# A nanobody against a bacterial NifU family protein

The target, a bacterial NifU family protein: MLAAVQEALDAIRPALQADGGDMRILSLDEINGVLDVELMGACGSCPMSTMTLKQGVERILKDRVEGLNEVRAKGIDFDVDPSGF

The starting nanobody: QVQLQESGGGLVQAGGSLRLSCAASERTSIPISMGWFRQAPGREREFLAQIFWDDGRTYYAESVKDRTTISRDNAKNTVYLEMNNLNADDTGIYFCAAIVFEESGRPRFSKYWGQGTQVTVSS

Modelled complex:
Amino acid sequence: MLAAVQEALDAIRPALQADGGDMRILSLDEINGVLDVELMGACGSCPMSTMTLKQGVERILKDRVEGLNEVRAKGIDFDVDPSGF
Amino acid sequence: QVQLQESGGGLVQAGGSLRLSCAASERTSIPISMGWFRQAPGREREFLAQIFWDDGRTYYAESVKDRTTISRDNAKNTVYLEMNNLNADDTGIYFCAAIVFEESGRPRFSKYWGQGTQVTVSS
């Protein structure tokens, strides 16, 4: 599972970096299929909302990694109303 | 490659409601999210509402959230905007937008816009 997660992250990272972000693995529970990631970067000037990046990353990882059930982003408060899309 | 087509604009009375729809014609790239913006002449484009495709979670601009609803029809790749209690300040061009992850060329999150539909609120 870890190798598949790394491969999927490598495919996503250029898109994140284009929007001023990046991502790293915090932990992977292969038994329950739970991945913890940290979304990082200079998001104070991000053209895309943090929630949009999280949702995009979650879909792509879950689509590409069999047995992955949940992707959780650390340190991000998603109750904040984004000013843009 | 995503094409967005808004419909439902036109002339409405103050105190009335608008109900807009936006259909996405491309079926090979499912949007991450879809949303609505508007633009009055001489002003910047203003975010109104957003809906996420996978879980249906919604977000609204504070200025309109008390009278605005965004919804979707998964089977039709269509999103809807309903806004009630309209006033003259709601006059403008309303745009549908979508965020799509694309891998052709450089992998990227792309934003697509519809052509816009005019809403005019008369007193």

The site is a largely helical face, including target Ala15 and the stretch from Met51 to Arg64, flanked by loops carrying Met48 and Phe85. The nanobody meets it with its three binding loops, CDR1 to CDR3, and some framework residues. Numbering runs sequentially along each chain, without an antibody scheme. All structures and binding outcomes here are computed estimates, and none has been measured.

## The rim and the aromatic contacts

What happens on changing binder glycine 35 to valine and proline 107 to threonine? Gly35 grazes target Phe85, and Pro107 brushes Ala11, Pro14 and Ala15. Predicted affinity falls sharply, and no reliable pose emerges. Crowding or a loosened CDR3 could be responsible.

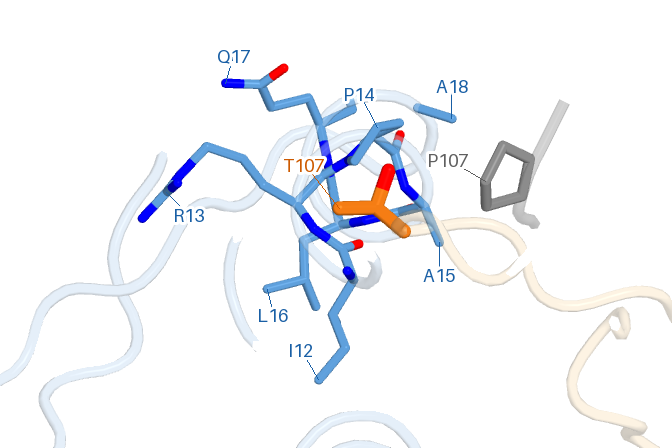
Proline 107 to threonine, overlaid on the starting pose near target Pro14 and Ala15, with the old side chain gray, the new one orange and target residues blue. Each close-up shows one of several predicted models, with close polar atoms joined by dashes; the text counts only contacts that most of the models share.

How about phenylalanine 52 to tryptophan with arginine 57 to tyrosine? In CDR2, Phe52 rests on target Met51, Thr52 and Gln55, while Arg57 just reaches Met51. The result is a steep fall in predicted affinity. With no dependable pose, crowding by the new rings is only a guess.

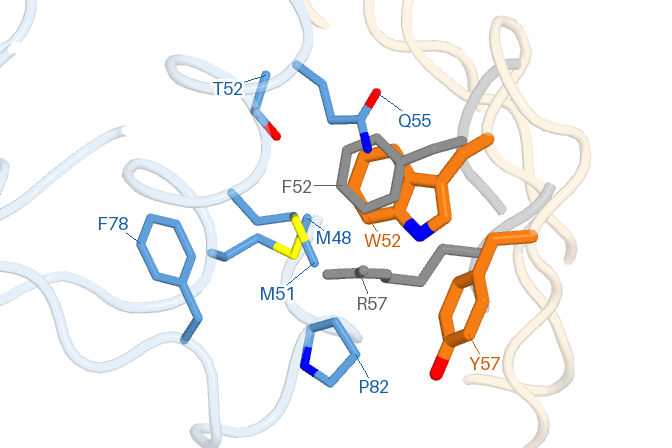
Phenylalanine 52 to tryptophan and arginine 57 to tyrosine, near target Met51, Thr52 and Gln55.

Can CDR3 take arginine 108 to lysine and phenylalanine 109 to isoleucine? Arg108 skims target Ala15, while Phe109 lies against Ala15, Met48, Leu53, Gly56 and Ile60. Predicted affinity drops far, leaving the pose uncertain. Isoleucine may underfill this hydrophobic patch, though Lys108 could contribute.

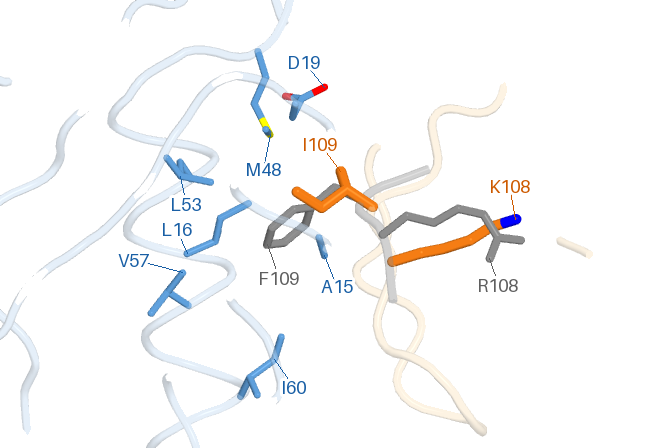
Arginine 108 to lysine and phenylalanine 109 to isoleucine, near target Ala15, Met48 and Leu53.

## CDR1 and the helix bearing Arg59

What does isoleucine 32 to phenylalanine do? Binder Ile32 sits against target Gln55, Gly56 and Arg59. Predicted affinity falls heavily, with no convincing pose. Perhaps the ring lacks room with the loops arranged as they are.

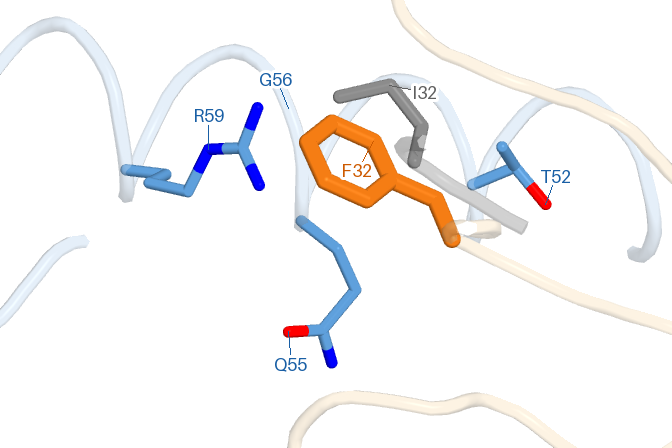
Isoleucine 32 to phenylalanine, near target Gln55, Gly56 and Arg59.

And isoleucine 32 to tyrosine, starting from those same contacts? Again predicted affinity plunges and the pose is unresolved, suggesting that the starting design accommodates a ring here poorly.

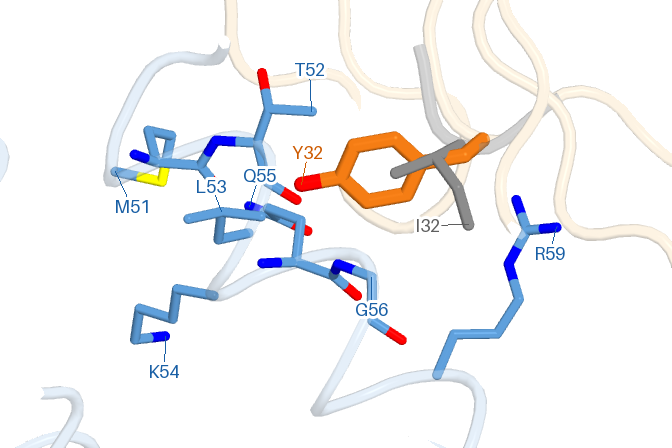
Isoleucine 32 to tyrosine, overlaid on the starting pose near target Gln55, Gly56 and Arg59.

What follows from proline 31 to isoleucine with aspartate 54 to asparagine? The binder's Pro31 backbone hydrogen-bonds to target Arg59, with which Asp54 forms a salt bridge. Predicted affinity rises, making this the best design so far. Ile31 keeps the backbone bond, and Asn54 hydrogen-bonds to target Gln55, Glu58 and Lys62. Binder Trp53 now leans on Arg59, while Ile32 leaves it and Ile30 loses its bond to it. A neutral amide may suit a neighbourhood containing acidic Glu58, but neither substitution is tested alone.

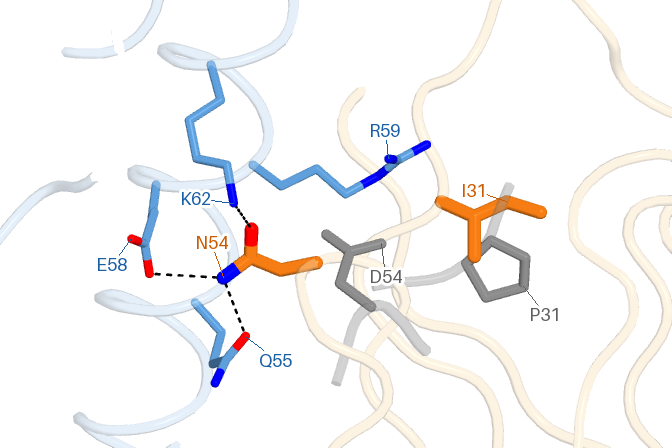
Proline 31 to isoleucine and aspartate 54 to asparagine, near target Gln55, Glu58, Arg59 and Lys62.

With those carried forward, what of isoleucine 30 to aspartate and serine 33 to asparagine? Ile30 contacts target Arg59, and Ser33 grazes Phe85. Predicted affinity falls. Asn33 settles against Phe85, and Asp30 forms a salt bridge with target Arg64. However, Asp30 also lies beside acidic Asp63 and hydrophobic Ile60, which may cost more than the bridge returns.

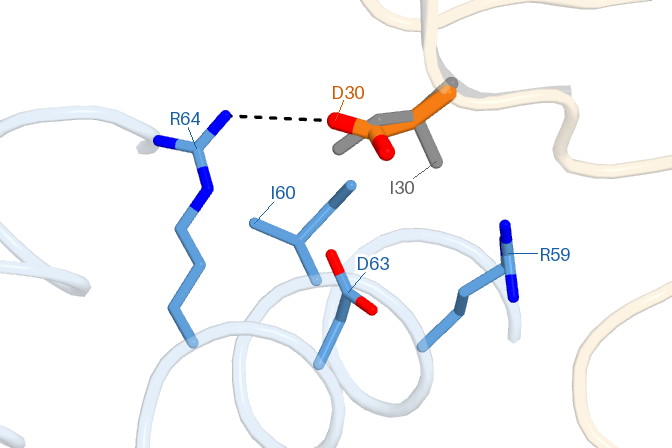
Isoleucine 30 to aspartate, near target Arg59, Ile60, Asp63 and Arg64.

What does serine 33 to asparagine do alone, from that same light touch on Phe85? Predicted affinity rises, and the substitution is kept. The longer side chain both meets target Phe85 and hydrogen-bonds to Thr52, which likely explains the gain. This points to Asp30 as the liability in the previous design.

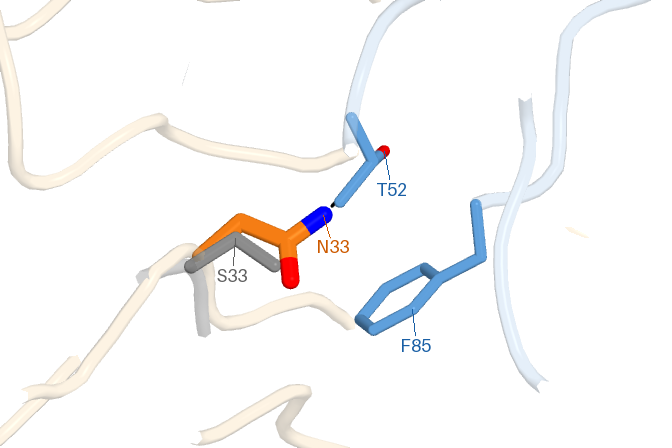
Serine 33 to asparagine, near target Thr52 and Phe85.

## Around Thr52, Gln55 and Phe85

How does a design fare with phenylalanine 52 to isoleucine and phenylalanine 109 to tyrosine? Binder Phe52 covers target Met51, Thr52 and Gln55, and Phe109 now touches Ile12, Ala15, Met48, Leu53 and Ile60. There is a large fall in predicted affinity. Ile52 retains only Gln55. Tyr109 hydrogen-bonds to the target's Val57 backbone but leaves Ile12 and Ile60, and binder Asn54 loses two hydrogen bonds. Reduced hydrophobic packing at either position is a plausible cause.

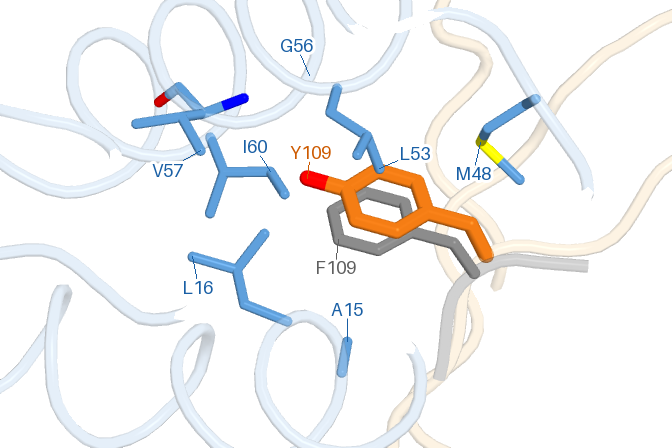
Phenylalanine 109 to tyrosine, near target Met48, Leu53, Val57 and Ile60.

What about asparagine 33 to aspartate with glutamate 103 to valine? Asn33 links target Thr52 and Phe85, and Glu103 in CDR3 pairs with Arg64. Predicted affinity falls sharply. Asp33 keeps both contacts, but Val103 scarcely reaches Arg64. The lost salt bridge, a new charge beside Phe85, or both may be to blame.

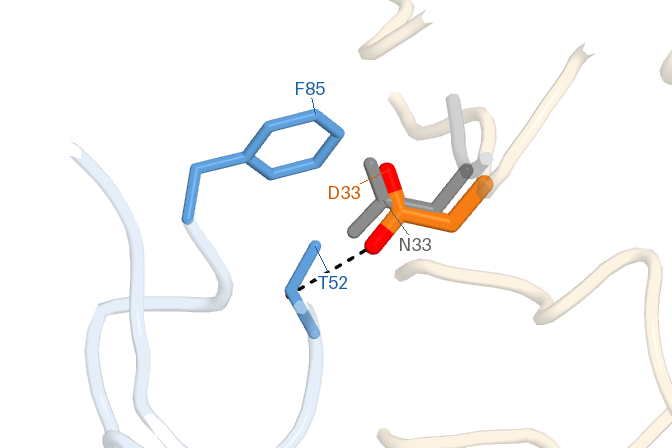
Asparagine 33 to aspartate, near target Thr52 and Phe85.

What comes of aspartate 55 to serine, where binder Asp55 hydrogen-bonds to target Gln55? Predicted affinity goes down. Ser55 makes no lasting contact, Asn54 loses its bonds to Gln55 and Glu58, and Trp53 leaves Arg59. Serine seems too short to hold this part of CDR2 in place.

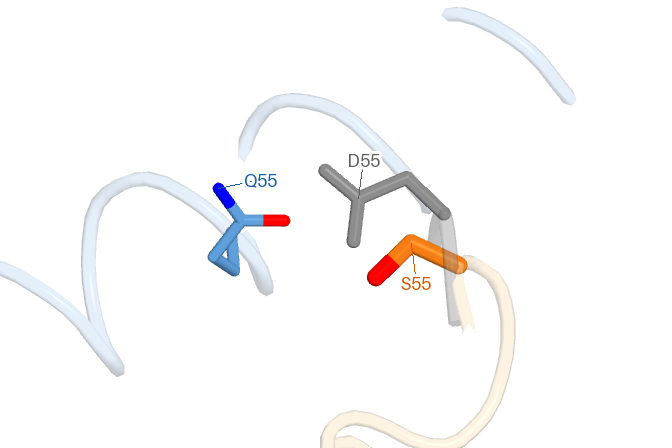
Aspartate 55 to serine, near target Gln55.

Is there room for asparagine 33 to glutamine and alanine 97 to tryptophan? Both old residues touch target Phe85, and Asn33 also bonds to Thr52. Predicted affinity declines. Gln33 keeps that bond and Trp97 meets Phe85, but Gln33 and binder Gln50 both lose the ring. The added bulk may displace existing packing.

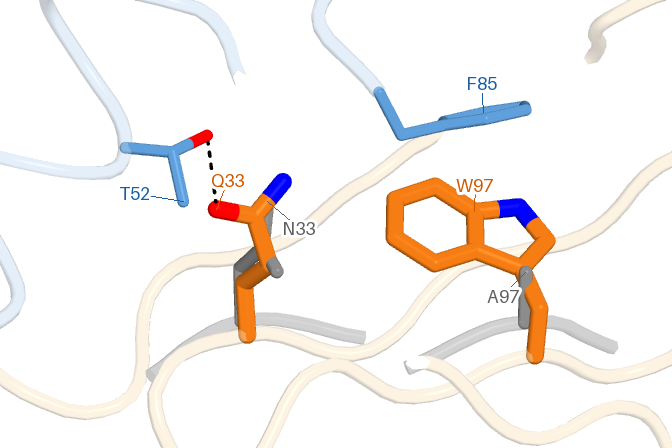
Asparagine 33 to glutamine and alanine 97 to tryptophan, near target Thr52 and Phe85.

## The loops across the helical face

What happens with phenylalanine 101 to leucine and glutamate 103 to aspartate? Phe101 rests on target Ile12, Ala15 and Ile60, and Glu103 pairs with Arg64. Predicted affinity falls. The pose shifts, taking Leu101 toward Gly56 and Arg59 and breaking the backbone bond from binder Ile31. Asp103 retains the salt bridge but approaches target Asp63. Both shorter side chains may fit less well.

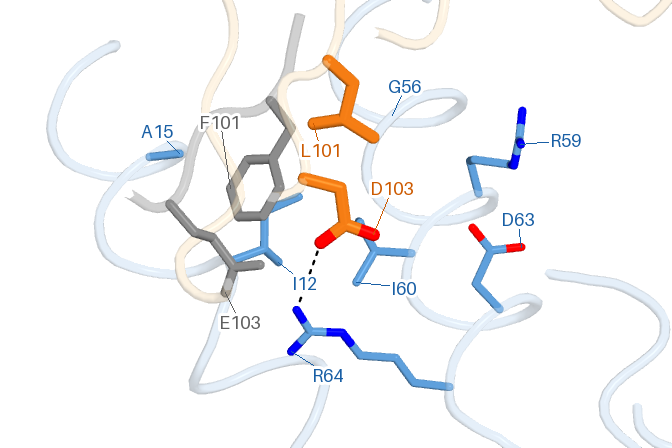
Phenylalanine 101 to leucine and glutamate 103 to aspartate, near target Ile12, Ala15, Ile60, Asp63 and Arg64.

How do glycine 35 to aspartate and tyrosine 59 to arginine play out? Binder Gly35 brushes target Phe85, and Tyr59 lies on Met51. Predicted affinity drops steeply. Neither new residue holds a contact, and binder Asn33 loses both Thr52 and Phe85. Charges probably suit these nonpolar neighbours poorly.

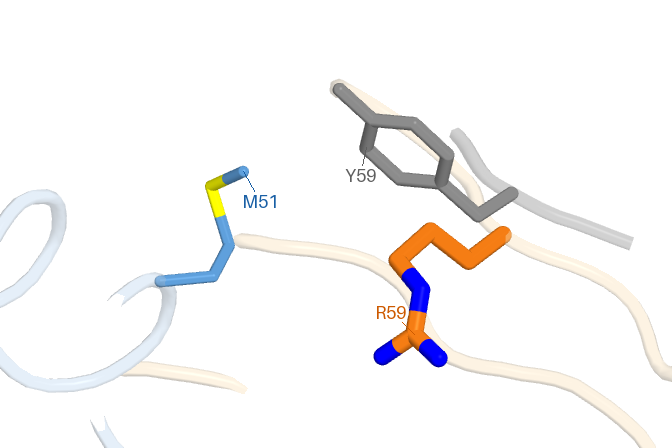
Tyrosine 59 to arginine, near target Met51.

What of isoleucine 32 to phenylalanine, now with aspartate 55 to asparagine? In the best design so far, Ile32 touches target Gly56 and Ile60, and Asp55 bonds to Gln55. Predicted affinity rises, and both substitutions are kept. Phe32 spans target Met48, Thr52, Gly56 and Ile60, while Asn55 preserves the hydrogen bond. Binder Phe109 gives up Ile60 but gains Leu16 and Pro47. The intervening substitutions may have repositioned residue 32 so that a ring now fits, although Asn55 could also account for the gain.

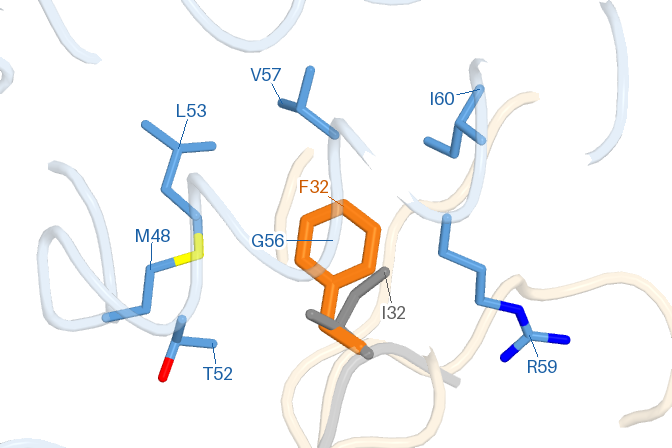
Isoleucine 32 to phenylalanine, near target Met48, Thr52, Gly56 and Ile60.

What do alanine 98 to phenylalanine and isoleucine 99 to valine bring? In CDR3, Ala98 grazes target Phe85, while Ile99 contacts Met48, Thr52 and Phe85. Predicted affinity falls a long way, and no trustworthy pose remains. The ring may crowd the loop, or valine may leave a gap.

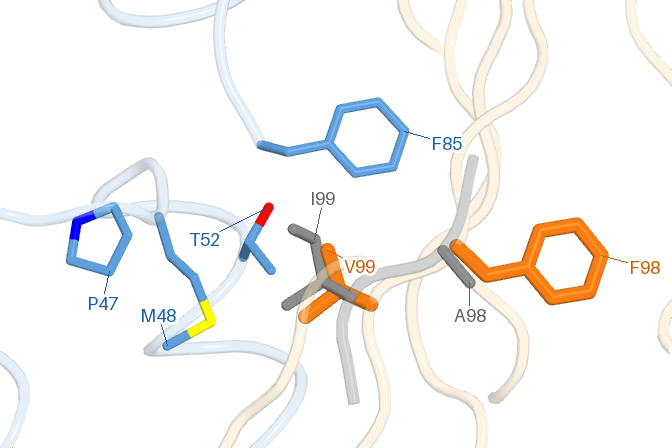
Alanine 98 to phenylalanine and isoleucine 99 to valine, near target Met48, Thr52 and Phe85.

## The whole interface

The best design overall carries Ile31, Phe32, Asn33, Asn54 and Asn55: QVQLQESGGGLVQAGGSLRLSCAASERTSIIFNMGWFRQAPGREREFLAQIFWNNGRTYYAESVKDRTTISRDNAKNTVYLEMNNLNADDTGIYFCAAIVFEESGRPRFSKYWGQGTQVTVSS

Its predicted affinity is far above the start's, and its interface is modelled with confidence.

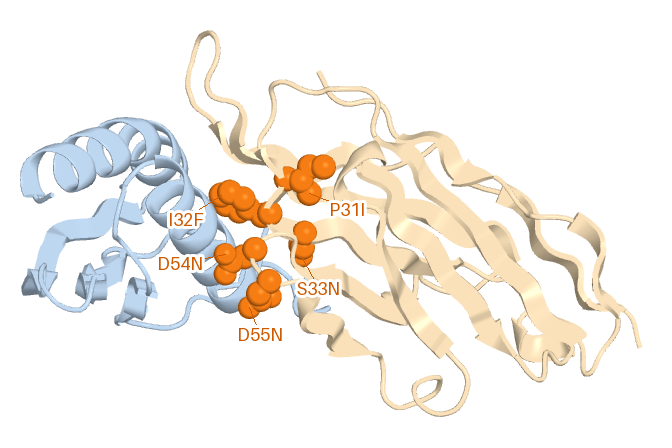
The final complex, with the target pale blue, the binder pale orange and the substituted side chains as orange spheres.

The predictions favor hydrophobic coverage of the helical face, with binder Phe101 and Phe109 over target Ile12 and Ala15, Phe52 on Met51, and Ile99 between Met48 and Phe85. Phe32 adds to this, but is favored only alongside the other substitutions.

Around that core, they favor asparagines at binder position 33 for target Thr52 and Phe85, and at 54 and 55 for Gln55 and Glu58, with Glu103 reaching Arg64. They disfavor an acid near target Asp63 and a side chain too short to reach Gln55. Judging from paired substitutions, they also argue against replacing the core phenylalanines or adding bulk or charge beside Phe85.